# A nanobody against a helix and strand site on an RNase regulator domain

This site asks a binder to cover exposed nonpolar side chains without stranding the charged groups around them, while also pairing with the backbone of a neighboring strand. The target is an Alteromonadales protein containing a regulator of ribonuclease activity B domain, and the binder is a nanobody. All structures and binding outcomes here are computer predictions, not measurements.

Target sequence: MQYPNDENGQVLQSMFERGVNLNREYEIDFFHLFNDEESAVKMAYEVDHSYENIKVKIYTNDVSKGFDVYVSVNMAPTHENITHVEVTFADIATKYGGKSDGWGFESEYNKPLKQDK

Starting nanobody: QVQLQESGGGSVQAGGSLKLSCAASGRDLYIISYGWFRQAPGQDREFVATIYRSGSTDYADSVKGRFTISRDNAKNTGYLQMNSLKPEDTAVYYCAAFVRDEDQGGYYELYWGQGTQVTVSS

The two are predicted to dock like this:
Amino acid sequence: MQYPNDENGQVLQSMFERGVNLNREYEIDFFHLFNDEESAVKMAYEVDHSYENIKVKIYTNDVSKGFDVYVSVNMAPTHENITHVEVTFADIATKYGGKSDGWGFESEYNKPLKQDK
Amino acid sequence: QVQLQESGGGSVQAGGSLKLSCAASGRDLYIISYGWFRQAPGQDREFVATIYRSGSTDYADSVKGRFTISRDNAKNTGYLQMNSLKPEDTAVYYCAAFVRDEDQGGYYELYWGQGTQVTVSS
């Protein structure tokens, strides 16, 4: 099975090669980094208000002293689904001064990945 | 299980005042923020006000100078004092809060109240 030759495609190809079943739904987490509490809360309110069937959590990061917004979506991890959702939430994060930081989900052969810059 | 219970809604004449309350119930709560939103018939839910743990606040332009958000951390309760009410303020008002249960890991989840009706007559 071939995937597009971008970052998401490379991650999906690697998961496929390790035997992850990509034809089922997973709870997929999308990560967003913020430097301040107020900006993280603003993103979380907009995401929760504007979208159904999602879960939003805010984590404190004691090392960076920042705030991480996790947005969780139940869907099949197709390249189209992942990329569409990633762009949608990255645009909202950017509006509030935050930054998209990857995505992941838990399976027998794979753990959620945090994508570094 | 965290629950938000709203109270203080009702009917009032234009120029009047109401005070909304949002009581959070649950064990060992830590509340990062309270927020108030409202939704009039046929419209999208709109932001009204937020108060953060630091005590800083944000208001929608349409309510600045008339509404005051506050919180009482000892009671796990947020408040919205609404003064100089206008017919345009008629809506269902929803409380929101980001809450951490101390028995869970270090994350906050968003909870919503059921909504309380505010009706402002001419």

Numbering is sequential along each chain, not an antibody scheme, and mutations always refer to the nanobody. The target's helical surface presents V41, A44 and Y45 among E37, E38, K42, D48 and H49, with a strand from V56 to T60 alongside. The nanobody's CDR2 meets the E38 end, its framework meets the H49 end, and CDR3 spans helix and strand. Each candidate is built from and compared with the parent, the best design so far.

## The helical face around target V41 and Y45

The first candidate combines Y52S, F98L and L110Y, and is predicted to bind far worse. In the parent, Y52 covers target E38 and V41, F98 bridges helix and strand, and L110 rests on target Y45 and D48. Two side chains shrink and one grows, but the model finds no reliable pose to show which matters.

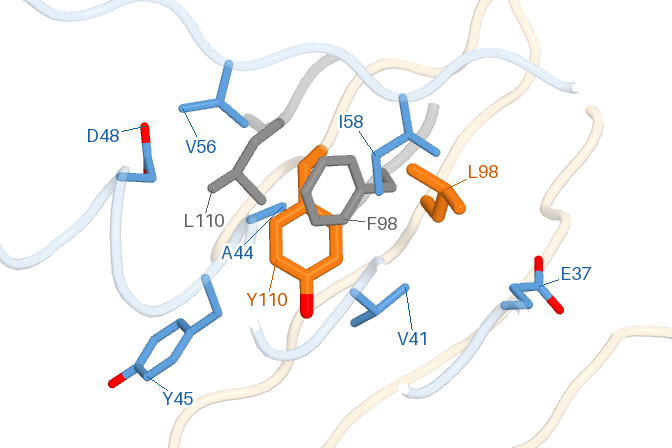
F98L and L110Y near target V41, Y45, D48 and I58, with old side chains gray, new ones orange and target residues blue. Dashes in these pictures mark polar contacts in a single prediction; the text goes by what most predictions agree on, which may be fewer bonds.

With S33R, T50Y and Y52I, predicted binding is much weaker. S33 normally hydrogen bonds to target Y45, which T50 just grazes. Enlarging both could crowd that ring, although Y52 also changes and the pose is too uncertain to tell.

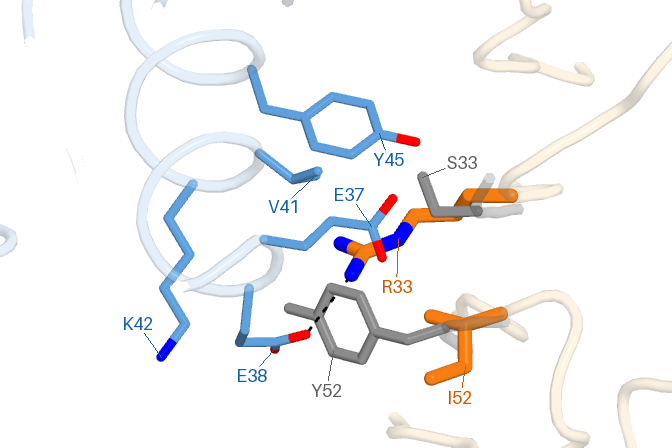
S33R and Y52I beside target E37, E38, V41 and Y45.

The combination T50Y, E109A and L110F is predicted to be severely damaging. It removes the side chain lying against target K57 and puts two new rings near target Y45. Crowding is again plausible, but no dependable structure emerges.

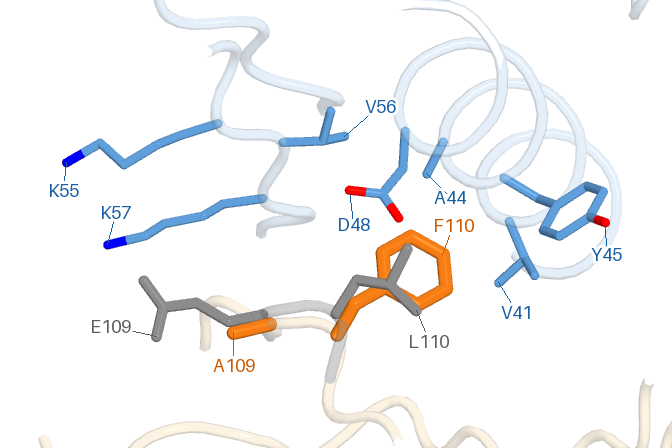
L110F and E109A with target Y45, D48 and K57.

Y52F, S56N and F98V together make the modelled interaction much stronger. F52 keeps target E38 and V41 and adds K42, while N56 retains the hydrogen bond to target E38 and now packs there too. V98 touches only target V41 and Y45, giving up A44, V56 and I58. Elsewhere, S33 engages target Y45 more closely and F37 reaches target H49, though R53 loses its salt bridge to target E37. The smaller valine may let the surfaces settle together, but no mutation is isolated. All three pass into the new parent.

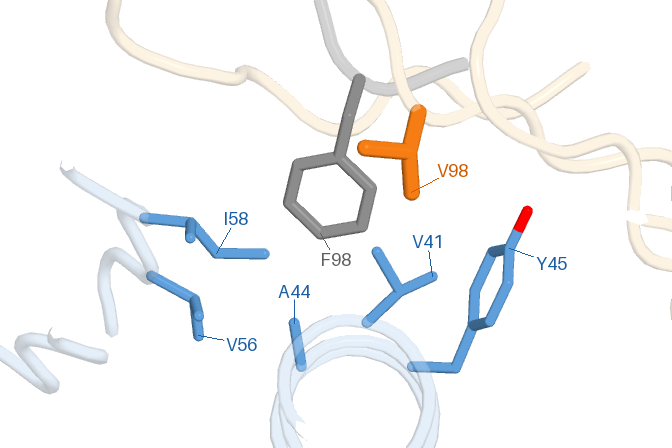
F98V among target V41, A44, Y45, V56 and I58.

L110Q alone gives far lower predicted affinity. Leucine covers target A44, Y45 and D48, whereas glutamine keeps only D48. A polar amide appears to be a poor cover for the alanine methyl and tyrosine ring.

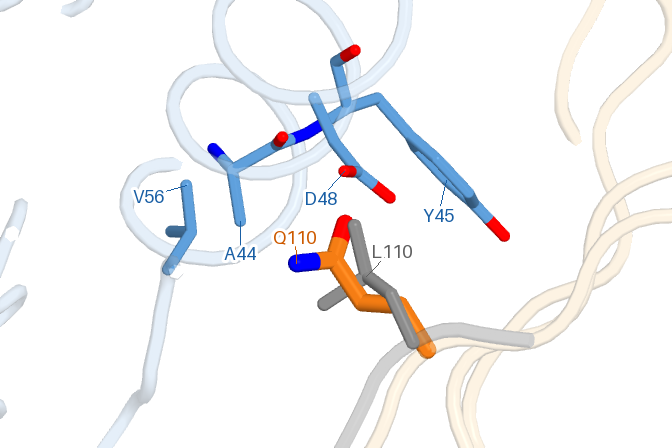
L110Q beside target A44, Y45 and D48.

## Where the helix meets the strand

A candidate carrying I32L, F52L and Y108R is predicted to bind much worse. The parent's I32 leans on target E37. Its Y108 hydrogen bonds to that glutamate, packs against it and target I58 and T60, and pairs with the I58 backbone. Both this ring and F52 are replaced, and no convincing pose remains to separate the effects.

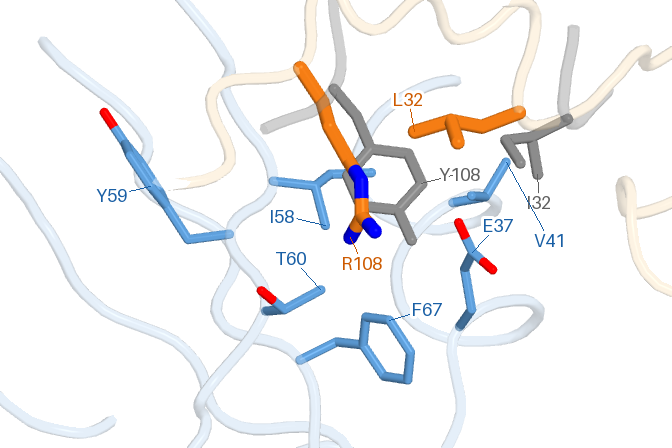
Y108R and I32L near target E37, I58 and T60.

For F52Y, G106L and Y108R, predicted binding is weaker. Y52 touches the same residues as phenylalanine, and L106 gains a backbone hydrogen bond with target T60. R108 keeps its hold on target I58 and forms a salt bridge with E37, but no longer packs on E37 or T60. Charge pairing may not repay the loss of a flat ring, though the other mutations could contribute.

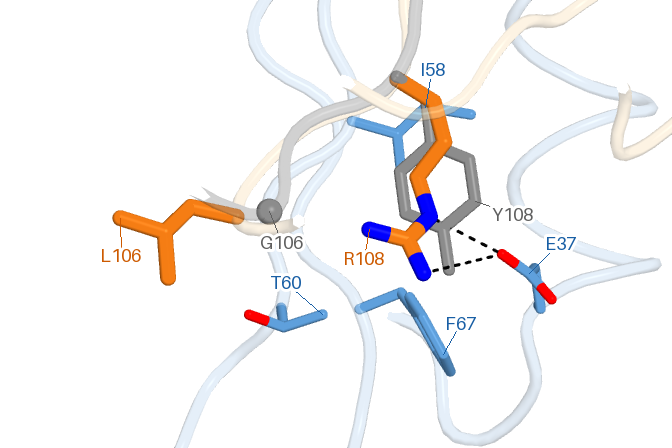
Y108R and G106L with target E37, I58 and T60.

L110I is predicted to bind better. Isoleucine covers the same target A44, Y45 and D48, and neighboring E109 gains a salt bridge with target K57. Branching closer to the backbone may favor an extended CDR3, although the unchanged packing partners do not themselves explain the gain. I110 is carried forward.

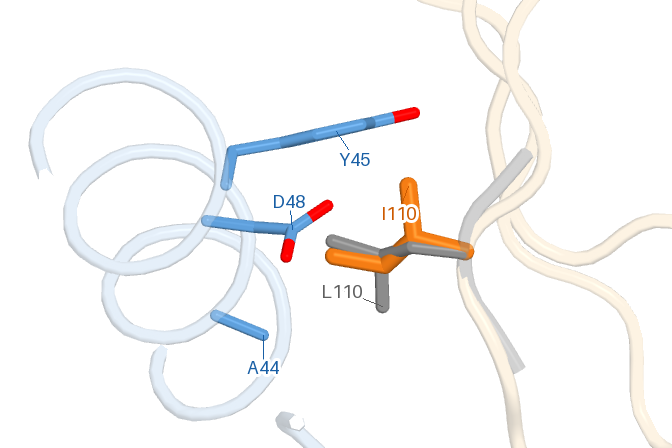
L110I against target A44, Y45 and D48.

The modelled interaction gets much weaker with F52V, A96V and Y108I. Two interface rings become aliphatic, Y108's hydroxyl bond to target E37 becomes impossible, and position 96 grows against target Y45. Without a trustworthy pose, any of these could be responsible.

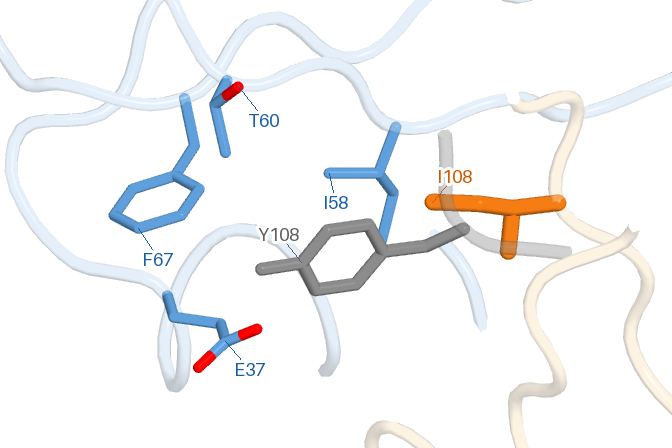
Y108I near target E37, I58, T60 and F67.

Y34F, G106N and Y107I are jointly predicted to be advantageous. Position 34 only brushes target Y45 either way, and I107 lies on target K57 and Y59 as tyrosine did. Where glycine hardly met target T60, N106 makes two hydrogen bonds involving backbone atoms, and D58 adds packing on target K42. Longer strand pairing is an attractive explanation, but L106 also paired there in a candidate with weaker predicted binding. The trio enters the parent together.

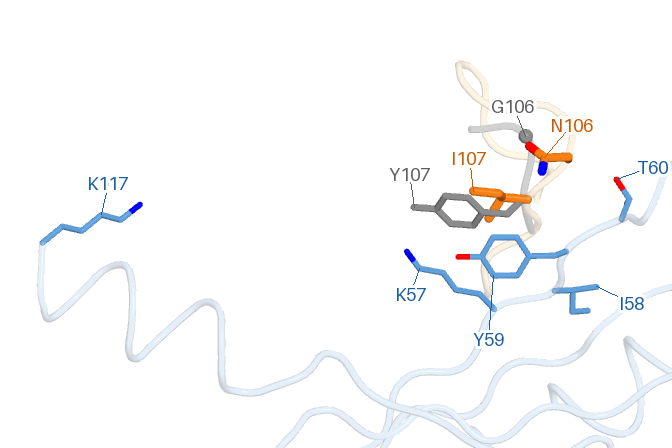
Y107I and G106N along target K57, Y59 and T60.

Predicted affinity falls sharply with I107F, Y108R and I110N. F107 keeps the same partners. R108 again gains a salt bridge to target E37 while shedding packing, here on E37, T60 and F67. N110 hydrogen bonds to target D48 and the A44 backbone but stops packing on A44 and Y45. As with glutamine at 110, polar contacts seem a poor exchange for nonpolar cover.

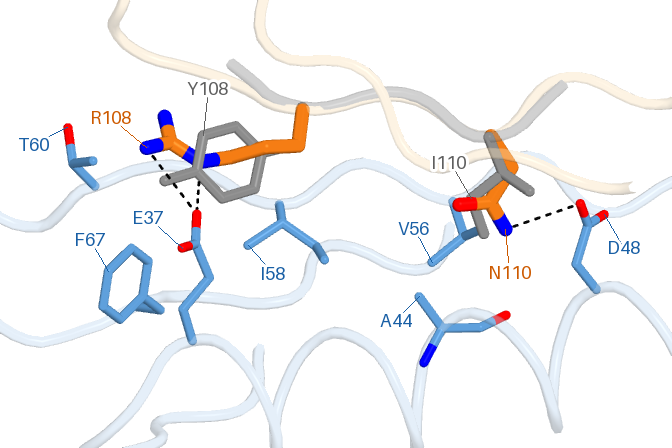
Y108R and I110N with target E37, A44, D48 and F67.

## The acidic patch at target E37 and E38

The candidate with S33F, F52H and A97I is predicted to bind far worse. F33 abandons serine's hydrogen bonds to target Y45 and lies on E37 and V41 instead. H52 trades all of phenylalanine's packing for a hydrogen bond to target E37, while position 97 stays peripheral. S54 loses its bond to target E38, and D58 comes close to that like charge, suggesting a broadly disturbed fit.

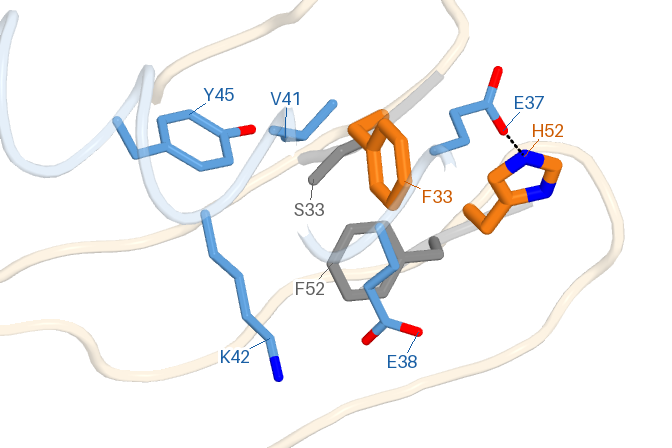
S33F and F52H near target E37, E38, V41 and Y45.

On its own, F52R makes predicted binding much weaker. Arginine forms a salt bridge with target E38 but leaves V41 and K42. S54 and N56 both lose their hydrogen bonds to that glutamate, and D58 again approaches it. One ion pair apparently cannot replace a ring and the neutral hydrogen bonds around it.

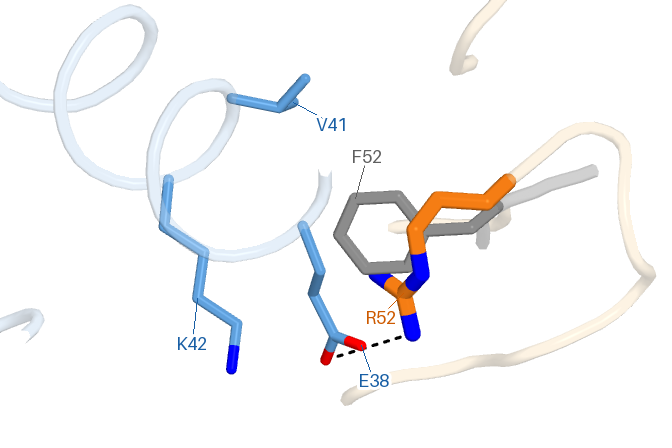
F52R with target E38, V41 and K42.

## CDR3 along the target strand

E109Y is predicted to be tolerated, with essentially no change. Tyrosine packs on target K57 just as this parent's glutamate does, so a negative charge seems dispensable here. The parent keeps E109.

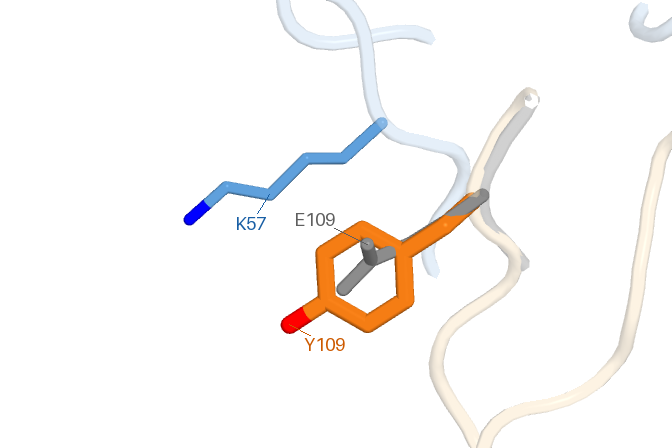
E109Y beside target K57.

With F52Y, N106Y and I107W, the modelled interaction gets far weaker. Y52 and W107 keep their predecessors' partners, but Y106 loses both hydrogen bonds to target T60 and only skims the strand. D58 also stops packing on target K42. The lost strand pairing is the most visible suspect.

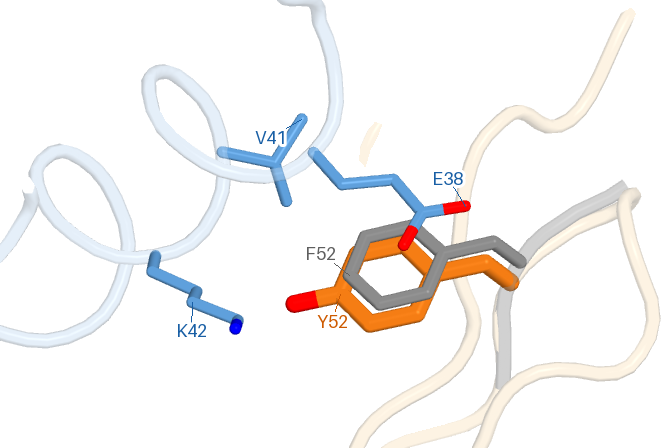
F52Y against target E38, V41 and K42.

I107W by itself is predicted to bind worse. Tryptophan still lies on target K57 and Y59, so the contacts offer no explanation. The drop is smaller than in the preceding candidate, implying an extra cost there from F52Y, N106Y or both.

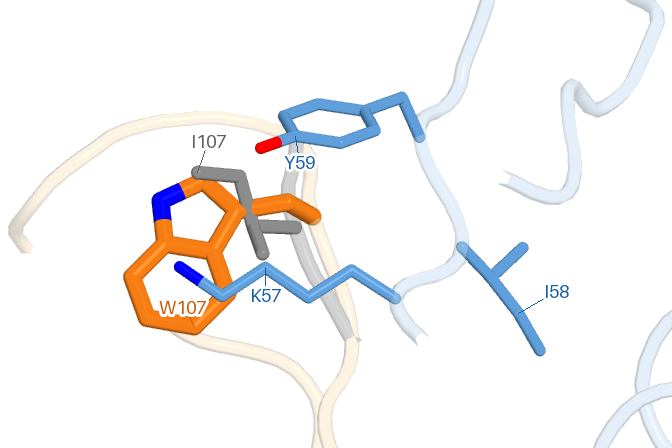
I107W over target K57, I58 and Y59.

Predicted affinity is lower for N56R, V98F and E109W. R56 swaps a hydrogen bond to target E38 for a salt bridge, and W109 stays on target K57. F98 regains target A44 and I58, but I110 loses A44 and N106 loses one bond to target T60. The restored ring may compete with its neighbors for space, though it is not tested alone.

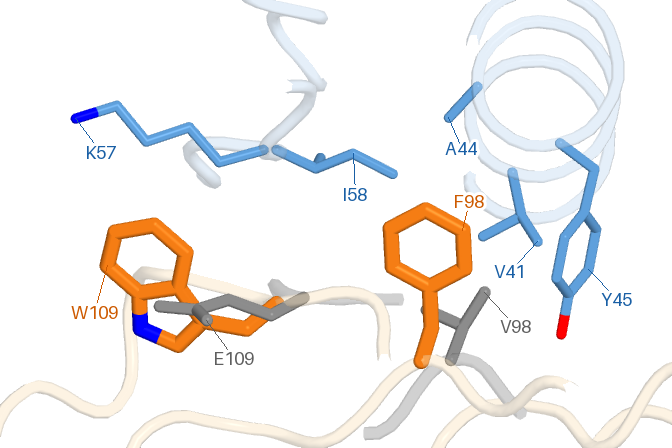
V98F and E109W with target A44, Y45, K57 and I58.

D101L, N106S and E109D together weaken predicted binding. Position 101 has no lasting target contact in either form. S106 keeps the backbone pairing with target T60 but replaces the second hydrogen bond with packing, while D109 forms a salt bridge with target K57. The lost bond may matter, as may an indirect effect on loop shape.

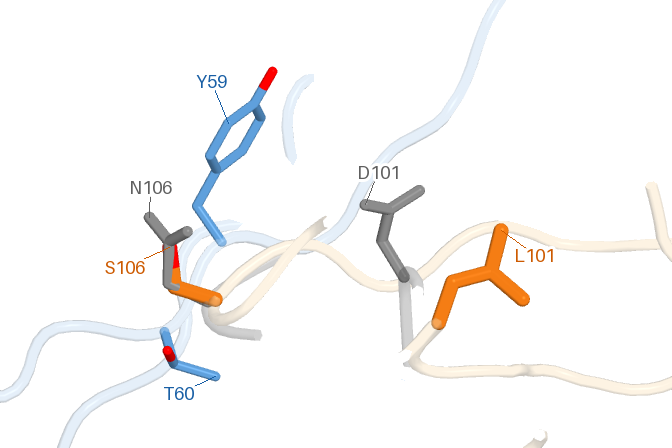
N106S and D101L, shown with target Y59 and T60.

## The whole interface

The best design carries Y34F, Y52F, S56N, F98V, G106N, Y107I and L110I. It is predicted to bind far better than the starting nanobody, and its interface is modelled with confidence.

Final nanobody: QVQLQESGGGSVQAGGSLKLSCAASGRDLYIISFGWFRQAPGQDREFVATIFRSGNTDYADSVKGRFTISRDNAKNTGYLQMNSLKPEDTAVYYCAAVVRDEDQGNIYEIYWGQGTQVTVSS

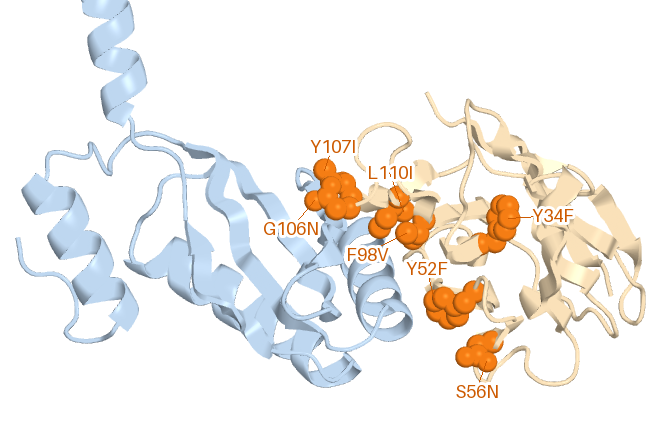
The final complex, with the target pale blue, the nanobody pale orange and the mutated side chains as orange spheres.

On the helix, the predictions favor fitted nonpolar cover: phenylalanine at nanobody position 52 over target V41 and K42, and isoleucine at 110 over target A44 and Y45. Single mutations support both choices, while the compact valine at 98 is supported only in combination. Small polar residues supply the hydrogen bonds, S33 to target Y45, and S54 and N56 to target E38. Framework F37 and W112 complete the surface at target D48 and H49.

Along the strand, the favored arrangement pairs N106 with target T60 and Y108 with target I58, with the tyrosine side chain also reaching target E37 and F67. Isoleucine suits 107 better than tryptophan, and 109 accepts glutamate or tyrosine. The predictions argue against polar residues at 110 and, less directly, added bulk at 33 or 50. They also discourage replacing a well-seated ring with arginine simply because a target glutamate is nearby.